The target is a Txe/YoeB family toxin from a Porphyromonas addiction module. The site of interest spans helices and neighbouring strands, and mixes hydrophobic side chains with polar and charged ones.

Target sequence: MFQILFSQRAESDYDFITKNWSQASVRKVIKLLTEIEQDPRVGTGKPEQLKHYKDKEIWSRRIDKKNRLIYSIDNDEVLVILISMIGHYADK

The binder is an antibody Fv, numbered sequentially along each chain rather than by an antibody scheme.

Starting design: VH: QVQLVQSGAEVKKPGASVKVSCKASGYTFTDSYINWMRQAPGQGLEWMGWINPENGGTTYADKFQGRVTFTLDTSISTAYMELSRLRSDDTAVYYCARRPVSSFAKPLDYWGQGTLVTVSS VL: DVVMTQSPLSLPVTLGQPASISCRSSQSTVKRNASLRLHWYLQKPGQSPQLLIYLKSVRQSGVPDRFSGSGSGTDFTLKISRVEAEDVGVYYCMQSSQGRLTFGQGTKLEIK

A model of the two together, with the target as the first chain:
């Protein structure tokens, strides 16, 4: 089971989400985090590895039309680092 | 429906031991840690530790290390808490509660009804 | 261990009025900078504690929407928009991060 750490951006995004999104949407984010903790490569939200990052294993899961959960996987440390939750990572 | 049913109230003398049971039903026993808490009369909740039913691994709160032992009987989905060398200030209601292994939230979502243990001379 | 400090410890409230309970942690993260997982419980007189809110703001099934939770960093708040007689009891915050659990001291809510 992987440990989840929040980056500073992910912490800020989560706090915004808990203040401003519906309870149903917050529960969906929690479900995605639960799935990532169990197996970060399999689950709901169409998990997809982002191929532009040669030195890091970075994945995306869909929260809704506008928002993606972006995270990196460190197999050696058995860690997931949450990068962001609001917006599309690829929009940069 | 998830349910945790604890053994009945006990009266003990100082220096004795007590063993409280917690029988789980309505879920897969190995999917949740069993946590133990106590509450002295008129006081707040105090965490004692947990046991992992999947592998028998335990963690004890520092205050109880060396006096408390958690065990399991997985064939009947039951966890046990044994507290030894009882003192009068161990008089409390003892609770079991589950903490889902698979939930990121990790709350204590279902609690037993509590077991009153009275330690008196 | 993470220390959880609640205020007030006693909260007399007039029926129909709002109530607010604060919980402060001694640290904003646990080992490896993992965020605290903070929850709220209600223990009604003579009953076991029951989960009210988990992960700061999510209501457990069956909890009325007059209950809300919020917070960030080390500061967390439970609010009741309109107190009802059935809300009487002791409220606890609890953190469950990194396998060790700690409760606040409790806030006794009572009708005045």
């Amino acid at each position: 089971m992987f440990q989840i750490l929040f980056s500073q951006r992910a912490e800020s995004d989560y706090d915004f989400i808990t203040k401003n999104w519906s309870q149903a949407s917050v529960r969906k984010v929690i479900k995605l985090l639960t799935e990532i903790e169990q197996d970060p490569r399999v689950g709901t939200g169409k998990p997809e590895q982002l191929k532009h990052y040669k030195d890091k294993e970075i994945w995306s899961r869909r929260i809704d039309k506008k928002n993606r959960l972006i995270y990196s996987i460190d197999n050696d440390e058995v860690l997931v680092i949450l990068i962001s939750m609001i917006g599309h990572y690829a929009d940069k | 429906q998830v349910q945790l049913v604890q053994s009945g109230a006990e009266v003990k003398k100082p220096g004795a031991s007590v063993k409280v049971s917690c029988k789980a039903s309505g879920y897969t026993f190995t999917d949740s840690y069993i946590n133990w808490m106590r509450q002295a009369p008129g006081q707040g909740l105090e965490w004692m530790g947990w046991i992992n039913p999947e592998n028998g691994g335990t963690t004890y709160a520092d205050k109880f290390q060396g006096r408390v032992t958690f065990t399991l009987d997985t064939s009947i989905s039951t966890a046990y808490m044994e507290l030894s060398r009882l003192r009068s200030d161990d008089t409390a209601v003892y609770y079991c509660a589950r903490r889902p292994v698979s939930s990121f939230a990790k709350p204590l979502d279902y609690w037993g009804q509590g077991t009153l243990v009275t330690v008196s001379s | 261990d993470v220390v959880m400090t609640q205020s007030p410890l006693s909260l007399p409230v007039t029926l129909g009025q709002p109530a607010s309970i604060s919980c402060r942690s001694s640290q904003s993260t646990v080992k490896r900078n993992a965020s605290l997982r903070l929850h709220w419980y209600l223990q009604k007189p003579g009953q076991s504690p029951q989960l009210l809110i988990y992960l700061k703001s999510v209501r457990q099934s069956g909890v009325p929407d007059r209950f809300s939770g919020s917070g960030s960093g080390t500061d967390f708040t439970l609010k009741i928009s309109r107190v009802e007689a059935e809300d009487v009891g002791v409220y606890y915050c609890m953190q469950s991060s990194q396998g060790r659990l700690t409760f606040g001291q409790g806030t006794k809510l009572e009708i005045k």

At the start, heavy-chain CDR-H3 lies against target M1, I4, F6, L33 and E37. Light-chain CDR-L1 reaches target Q3, L5, E11 and E77, while CDR-L2 covers helical residues from Y14 to I30. All structures and outcomes here are computed predictions, with nothing measured in a lab. The starting design is the first running best.

## Trial 1: light-chain R32E/Y54H

Light-chain R32 hydrogen-bonds to target Q3, rests on L5 and forms a salt bridge with E77. Light-chain Y54, in the framework, grazes target R27 and I30. After R32E/Y54H, predicted affinity is roughly maintained, and the running best stands. Neither new residue keeps a steady contact, which suggests that the arginine's interactions are dispensable.

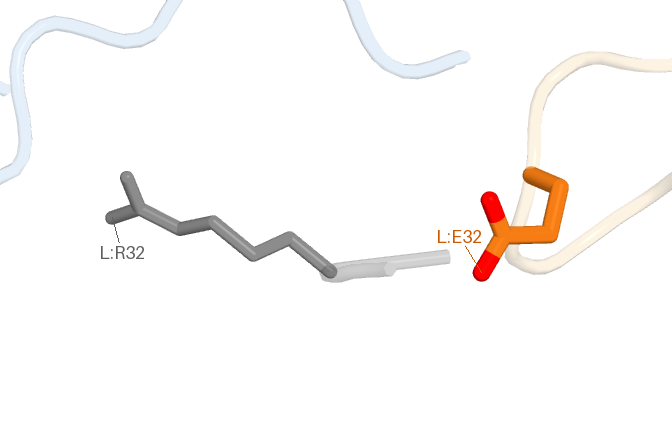
Light-chain R32E, with the old binder laid onto the new pose, the old side chain gray and the new one orange; target residues, blue in close-ups, are too distant to be drawn. Throughout, dashed lines are the polar contacts of just the one model drawn; the description keeps to bonds found in a majority of the models.

## Trial 2: heavy-chain S102I

Heavy-chain S102, in CDR-H3, brushes target M1 and T34. Swapped into the running best, S102I severely impairs predicted binding. The variant cannot be placed reliably on the target, so no contacts explain the loss.

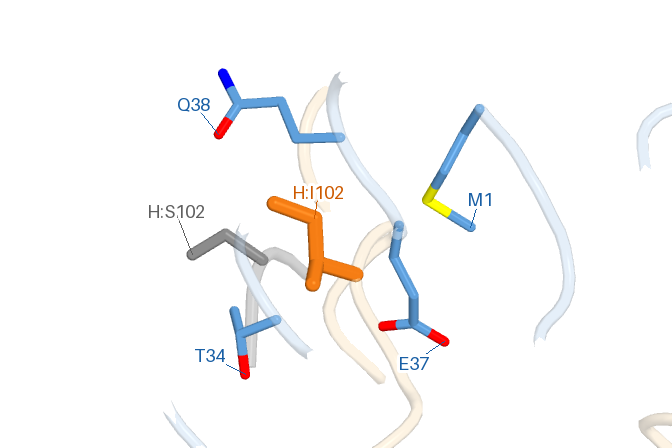
Heavy-chain S102I with target M1, T34, E37 and Q38.

## Trial 3: heavy-chain S102R/P107D

The same serine becomes arginine, while heavy-chain P107, a CDR-H3 residue with no lasting target contact, becomes aspartate. The pair seems to hurt modelled binding. No dependable pose emerges, and the effects of the two new charges cannot be separated.

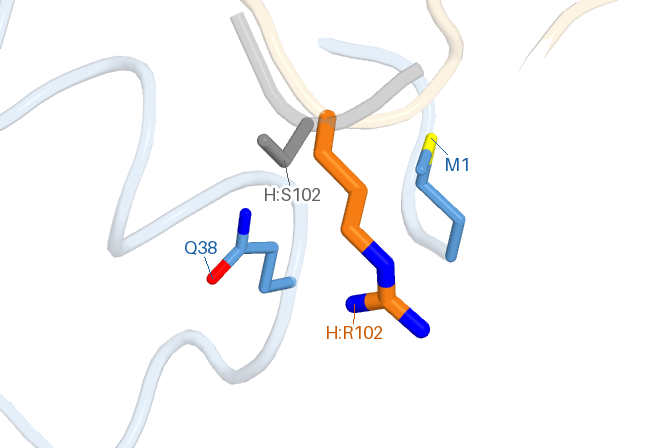
Heavy-chain S102R with target M1 and Q38.

## Trial 4: heavy-chain S103A/K106I

In CDR-H3, heavy-chain S103 skims target E37, and heavy-chain K106 has no steady partner. Predicted affinity with S103A/K106I comes out about flat, and the pair is not kept. The alanine makes a backbone hydrogen bond with target E37, while light-chain R32 loses its salt bridge to target E77 and light-chain K56 leaves target Y14. These shifts may cancel.

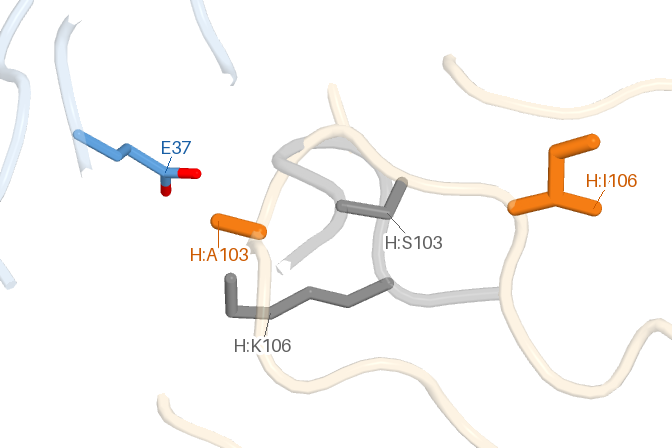
Heavy-chain S103A/K106I with target E37, the old binder laid onto the new pose.

## Trial 5: heavy-chain S103W

Heavy-chain S103, at the edge of target E37, now becomes tryptophan. With S103W, predicted binding weakens sharply, and the pose is uncertain. Since alanine is tolerated in trial 4, the position may lack room for a large ring.

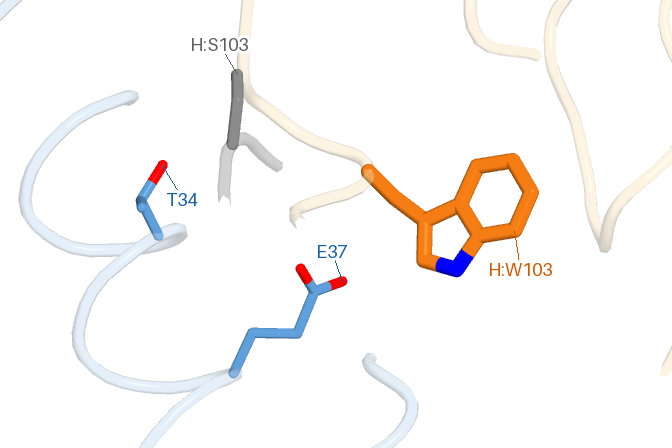
Heavy-chain S103W with target T34 and E37, the variant laid onto the earlier design's pose.

## Trial 6: heavy-chain F104I and light-chain R32H

Heavy-chain F104, in CDR-H3, nestles against target I4, F6, L33 and E37, and light-chain R32 engages target Q3, L5 and E77. Should the binder carry both mutations, its affinity is expected to fall. There is no trustworthy pose. Losing the phenyl ring from a largely hydrophobic patch is the likelier cause, as trial 1 replaces the arginine at little cost.

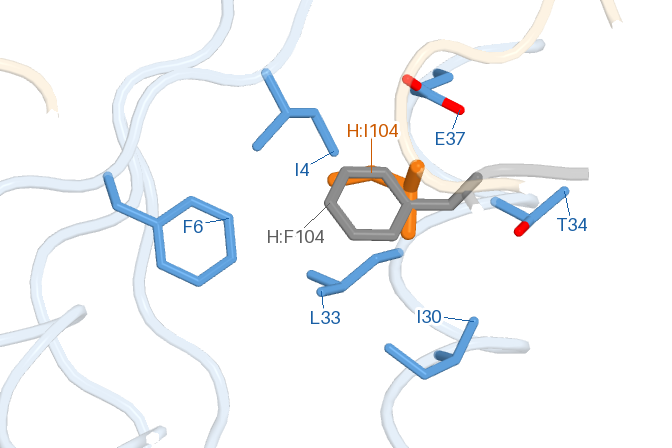
Heavy-chain F104I with target I4, F6, I30, L33, T34 and E37.

## Trial 7: heavy-chain S102I/P107N

Heavy-chain S102 has only glancing contact with target M1 and T34, and heavy-chain P107 has none that persists. Following S102I/P107N, predicted affinity increases, and this variant becomes the running best.

The isoleucine leans on target Q38, while the asparagine makes no steady contact. Light-chain S57 gains a hydrogen bond to target T18 and loses its backbone bond to Q23. Heavy-chain V101 comes off target M1, and light-chain V58 off target R27. Because S102I alone fares badly, P107N makes the difference in this pairing, perhaps because removing the rigid proline lets the loop accommodate isoleucine.

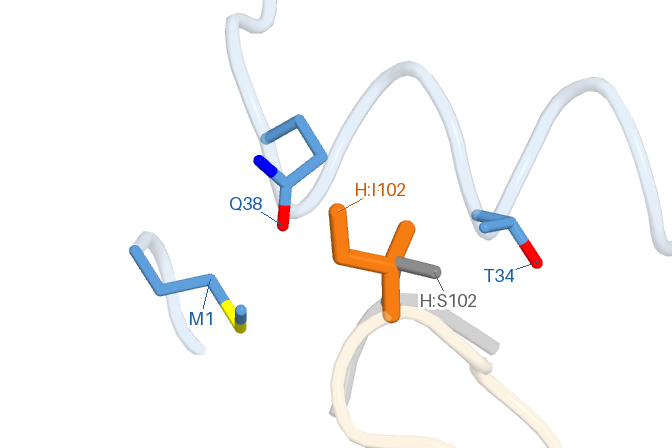
Heavy-chain S102I with target M1, T34 and Q38.

## Trial 8: heavy-chain K106N

In the new running best, heavy-chain K106 forms a salt bridge with target E37. Introducing K106N impairs computed binding. The shorter, neutral asparagine loses that contact, although light-chain R32 settles against target E77. The lysine probably matters once it has a partner, which it lacks when replaced in trial 4.

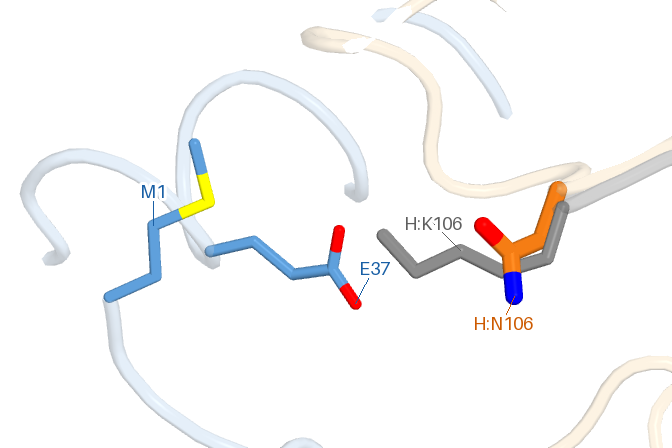
Heavy-chain K106N with target M1 and E37.

## Trial 9: heavy-chain F104I and light-chain Q60I

Heavy-chain F104 now lies against target I4, F6, L33, T34 and E37, with a backbone hydrogen bond to T34. Light-chain Q60, in CDR-L2, has no stable target contact. Putting isoleucine at both seems to hurt predicted binding badly, leaving no reliable pose. The mutation shared with trial 6 casts suspicion on F104I without isolating it.

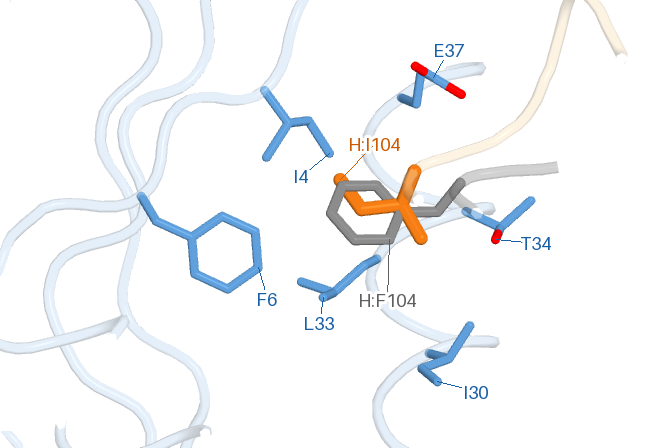
Heavy-chain F104I with target I4, F6, I30, L33, T34 and E37.

## Trial 10: heavy-chain F104V

Here heavy-chain F104 alone changes, putting valine over the patch around target I4, F6 and L33. Predicted affinity is far down, and the pose is unresolved. A small, branched side chain probably cannot cover the surface that the flat ring does.

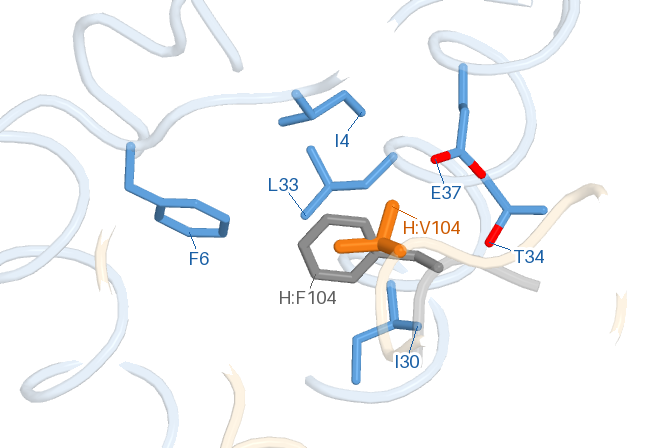
Heavy-chain F104V with target I4, F6, I30, L33, T34 and E37.

## Trial 11: light-chain Y54W/Q60D

Light-chain Y54 just reaches target R27 and I30, while light-chain Q60 has no steady partner. With Y54W/Q60D, modelled binding weakens greatly. Without a credible pose, the blame could lie with the larger ring, the added negative charge or both.

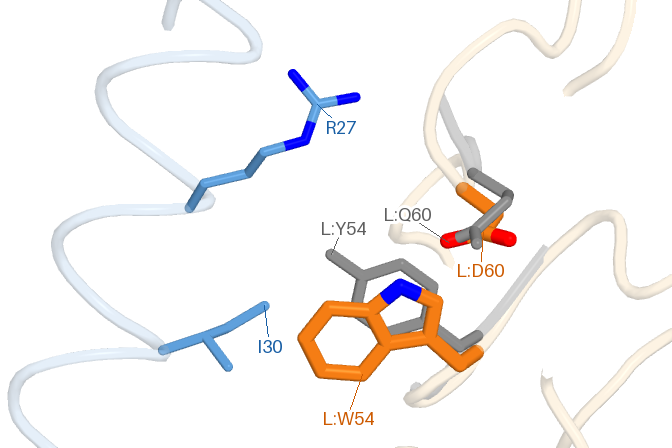
Light-chain Y54W/Q60D with target R27 and I30, the variant laid onto the earlier design's pose.

## Trial 12: heavy-chain F104W and light-chain Y54H

Heavy-chain F104 covers the hydrophobic patch, and light-chain Y54 borders target R27 and I30. If the binder carries both mutations, its affinity is predicted to fall steeply. No pose is well supported. Since Y54H is tolerated in trial 1, an oversized tryptophan is the more plausible cause, though the background differs.

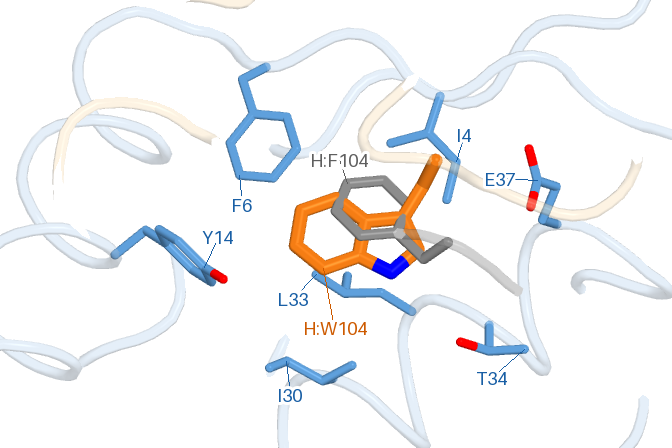
Heavy-chain F104W with target I4, F6, Y14, I30, L33, T34 and E37.

## Trial 13: light-chain R37W/Q60A

Light-chain R37, in CDR-L1, forms a salt bridge with target E37, and light-chain Q60 makes no lasting contact. After R37W/Q60A, predicted affinity increases, and both mutations join the running best.

The tryptophan only grazes target I4, and the alanine has no steady partner. Light-chain R32 loses contact with target L79, as does light-chain K56 with target Y14. These contacts do not explain the gain, and neither mutation can be credited alone.

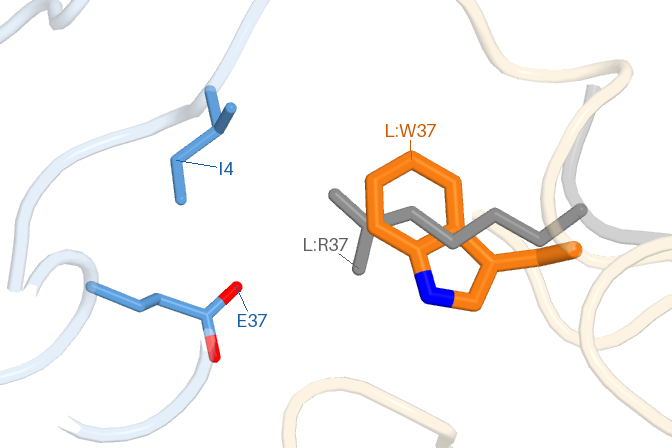
Light-chain R37W with target I4 and E37.

## Trial 14: light-chain R32W/R59H

Light-chain R32 hydrogen-bonds to target Q3, and light-chain R59, in CDR-L2, has a backbone hydrogen bond with target Q23. Swapped into the running best, R32W/R59H impairs predicted binding. The tryptophan rests on target Q3 and L5, and the histidine merely brushes Q23. The new packing may not repay the lost hydrogen bonds, with trial 1 suggesting that the bond to Q23 matters more.

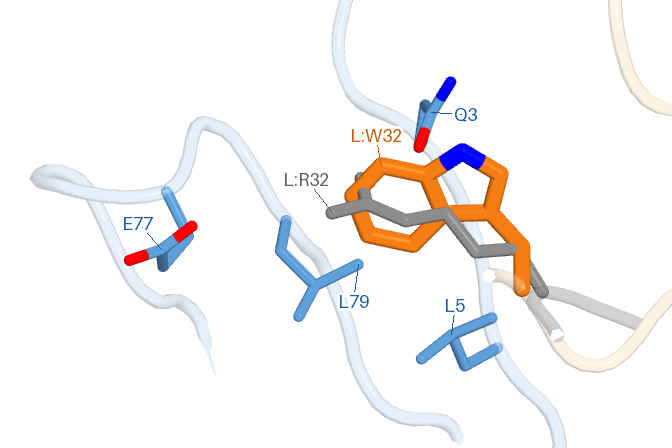
Light-chain R32W with target Q3, L5, E77 and L79.

## Trial 15: heavy-chain F104Y and light-chain N33K

Heavy-chain F104 contacts target I4, F6, L33 and T34, while light-chain N33, in CDR-L1, lies on target L5 and F6. The two mutations seem to hurt computed binding severely. The tyrosine keeps the other contacts, including the backbone bond to target T34, but loses F6. The lysine only skims target L5. Both positions thus let go of target F6, which may underlie the drop.

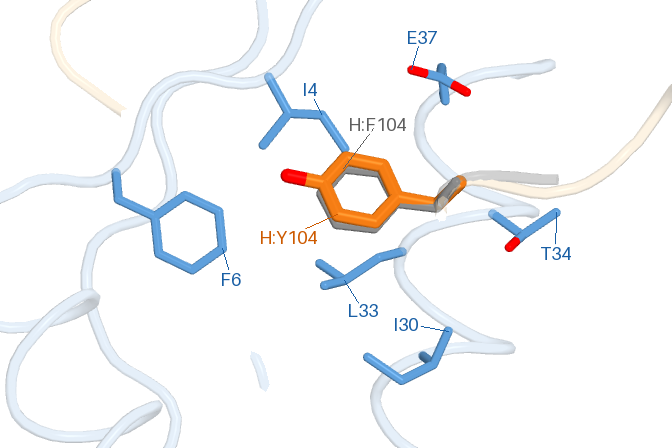
Heavy-chain F104Y with target I4, F6, I30, L33, T34 and E37.

## Trial 16: light-chain N33Y/L55F

Light-chain N33 sits on target L5 and F6. Light-chain L55, in CDR-L2, touches target I30 and has a backbone hydrogen bond with Y14. Predicted affinity with N33Y/L55F is sharply down.

The tyrosine meets target L5 and I81 but not F6. The phenylalanine keeps the leucine's interactions and adds packing against target F6 and Y14, so more contact need not mean a better design. Either ring may crowd the interface, and trial 15 also fits a preference for compact asparagine at light-chain 33.

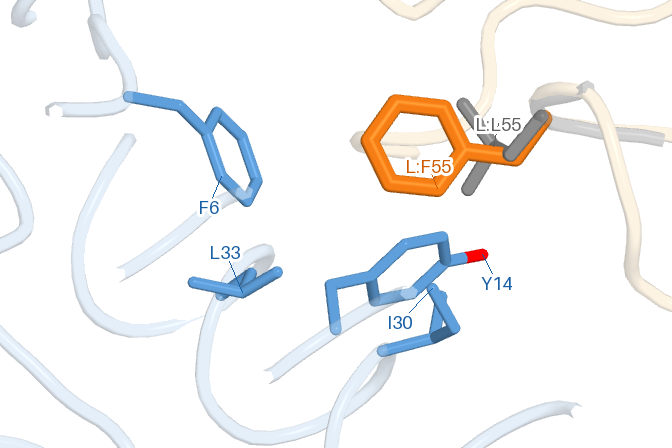
Light-chain L55F with target F6, Y14, I30 and L33.

## Trial 17: light-chain W37F

Light-chain W37 has only marginal contact with target I4. With W37F, predicted binding improves, and the variant becomes the running best. The phenylalanine has no steady target contact, but light-chain N33 gains a hydrogen bond to the backbone of target I4. The smaller ring may help indirectly, by letting CDR-L1 settle against the strand.

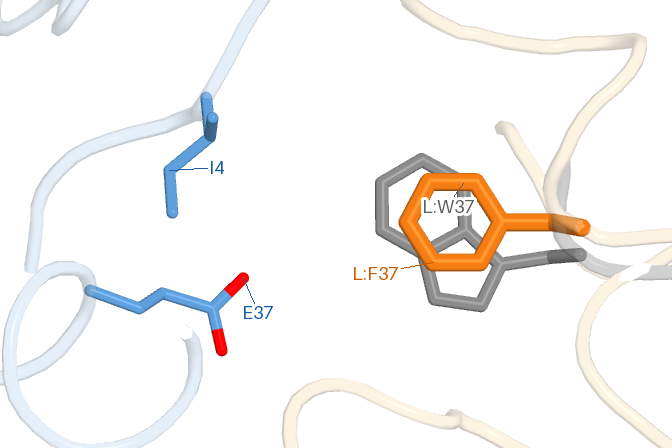
Light-chain W37F with target I4 and E37.

## The resulting design

The best design overall comes from trial 17 and carries heavy-chain S102I/P107N and light-chain R37F/Q60A. Its predicted binding is far better than that of the start, and its interface is modelled with confidence.

Final design: VH: QVQLVQSGAEVKKPGASVKVSCKASGYTFTDSYINWMRQAPGQGLEWMGWINPENGGTTYADKFQGRVTFTLDTSISTAYMELSRLRSDDTAVYYCARRPVISFAKNLDYWGQGTLVTVSS VL: DVVMTQSPLSLPVTLGQPASISCRSSQSTVKRNASLFLHWYLQKPGQSPQLLIYLKSVRASGVPDRFSGSGSGTDFTLKISRVEAEDVGVYYCMQSSQGRLTFGQGTKLEIK

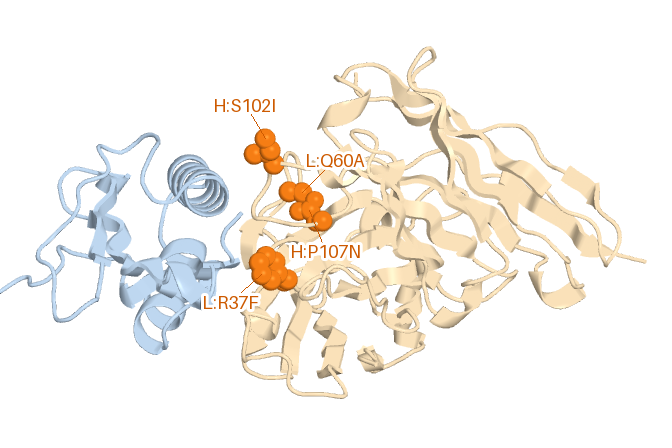
The whole final complex, with the target pale blue, the binder pale orange and the side chains that differ from the start as orange spheres.

The predictions favor phenylalanine at heavy-chain 104, set against target I4, F6, L33 and T34. Beside it, they favor lysine at heavy-chain 106 to pair with target E37, and isoleucine at heavy-chain 102 against target Q38, provided heavy-chain P107N accompanies it.

In the preferred arrangement, light-chain N33 hydrogen-bonds to the backbone of target I4 and F6, and light-chain L36 covers target F6 and Y14. Phenylalanine suits light-chain 37 better than tryptophan. Along the helices, hydrophobic light-chain L55 and V58 meet target I30 and V26, positively charged light-chain K56 pairs with target D15, and light-chain S57 hydrogen-bonds to target T18. The roles of light-chain L36, K56, S57 and V58 rest on modelled contacts alone.

The predictions argue against smaller or larger replacements for heavy-chain F104, tryptophan at heavy-chain 103, and heavy-chain S102I on its own. On the weaker evidence of paired mutations, they also disfavor bulkier side chains at light-chain 33, 54 and 55.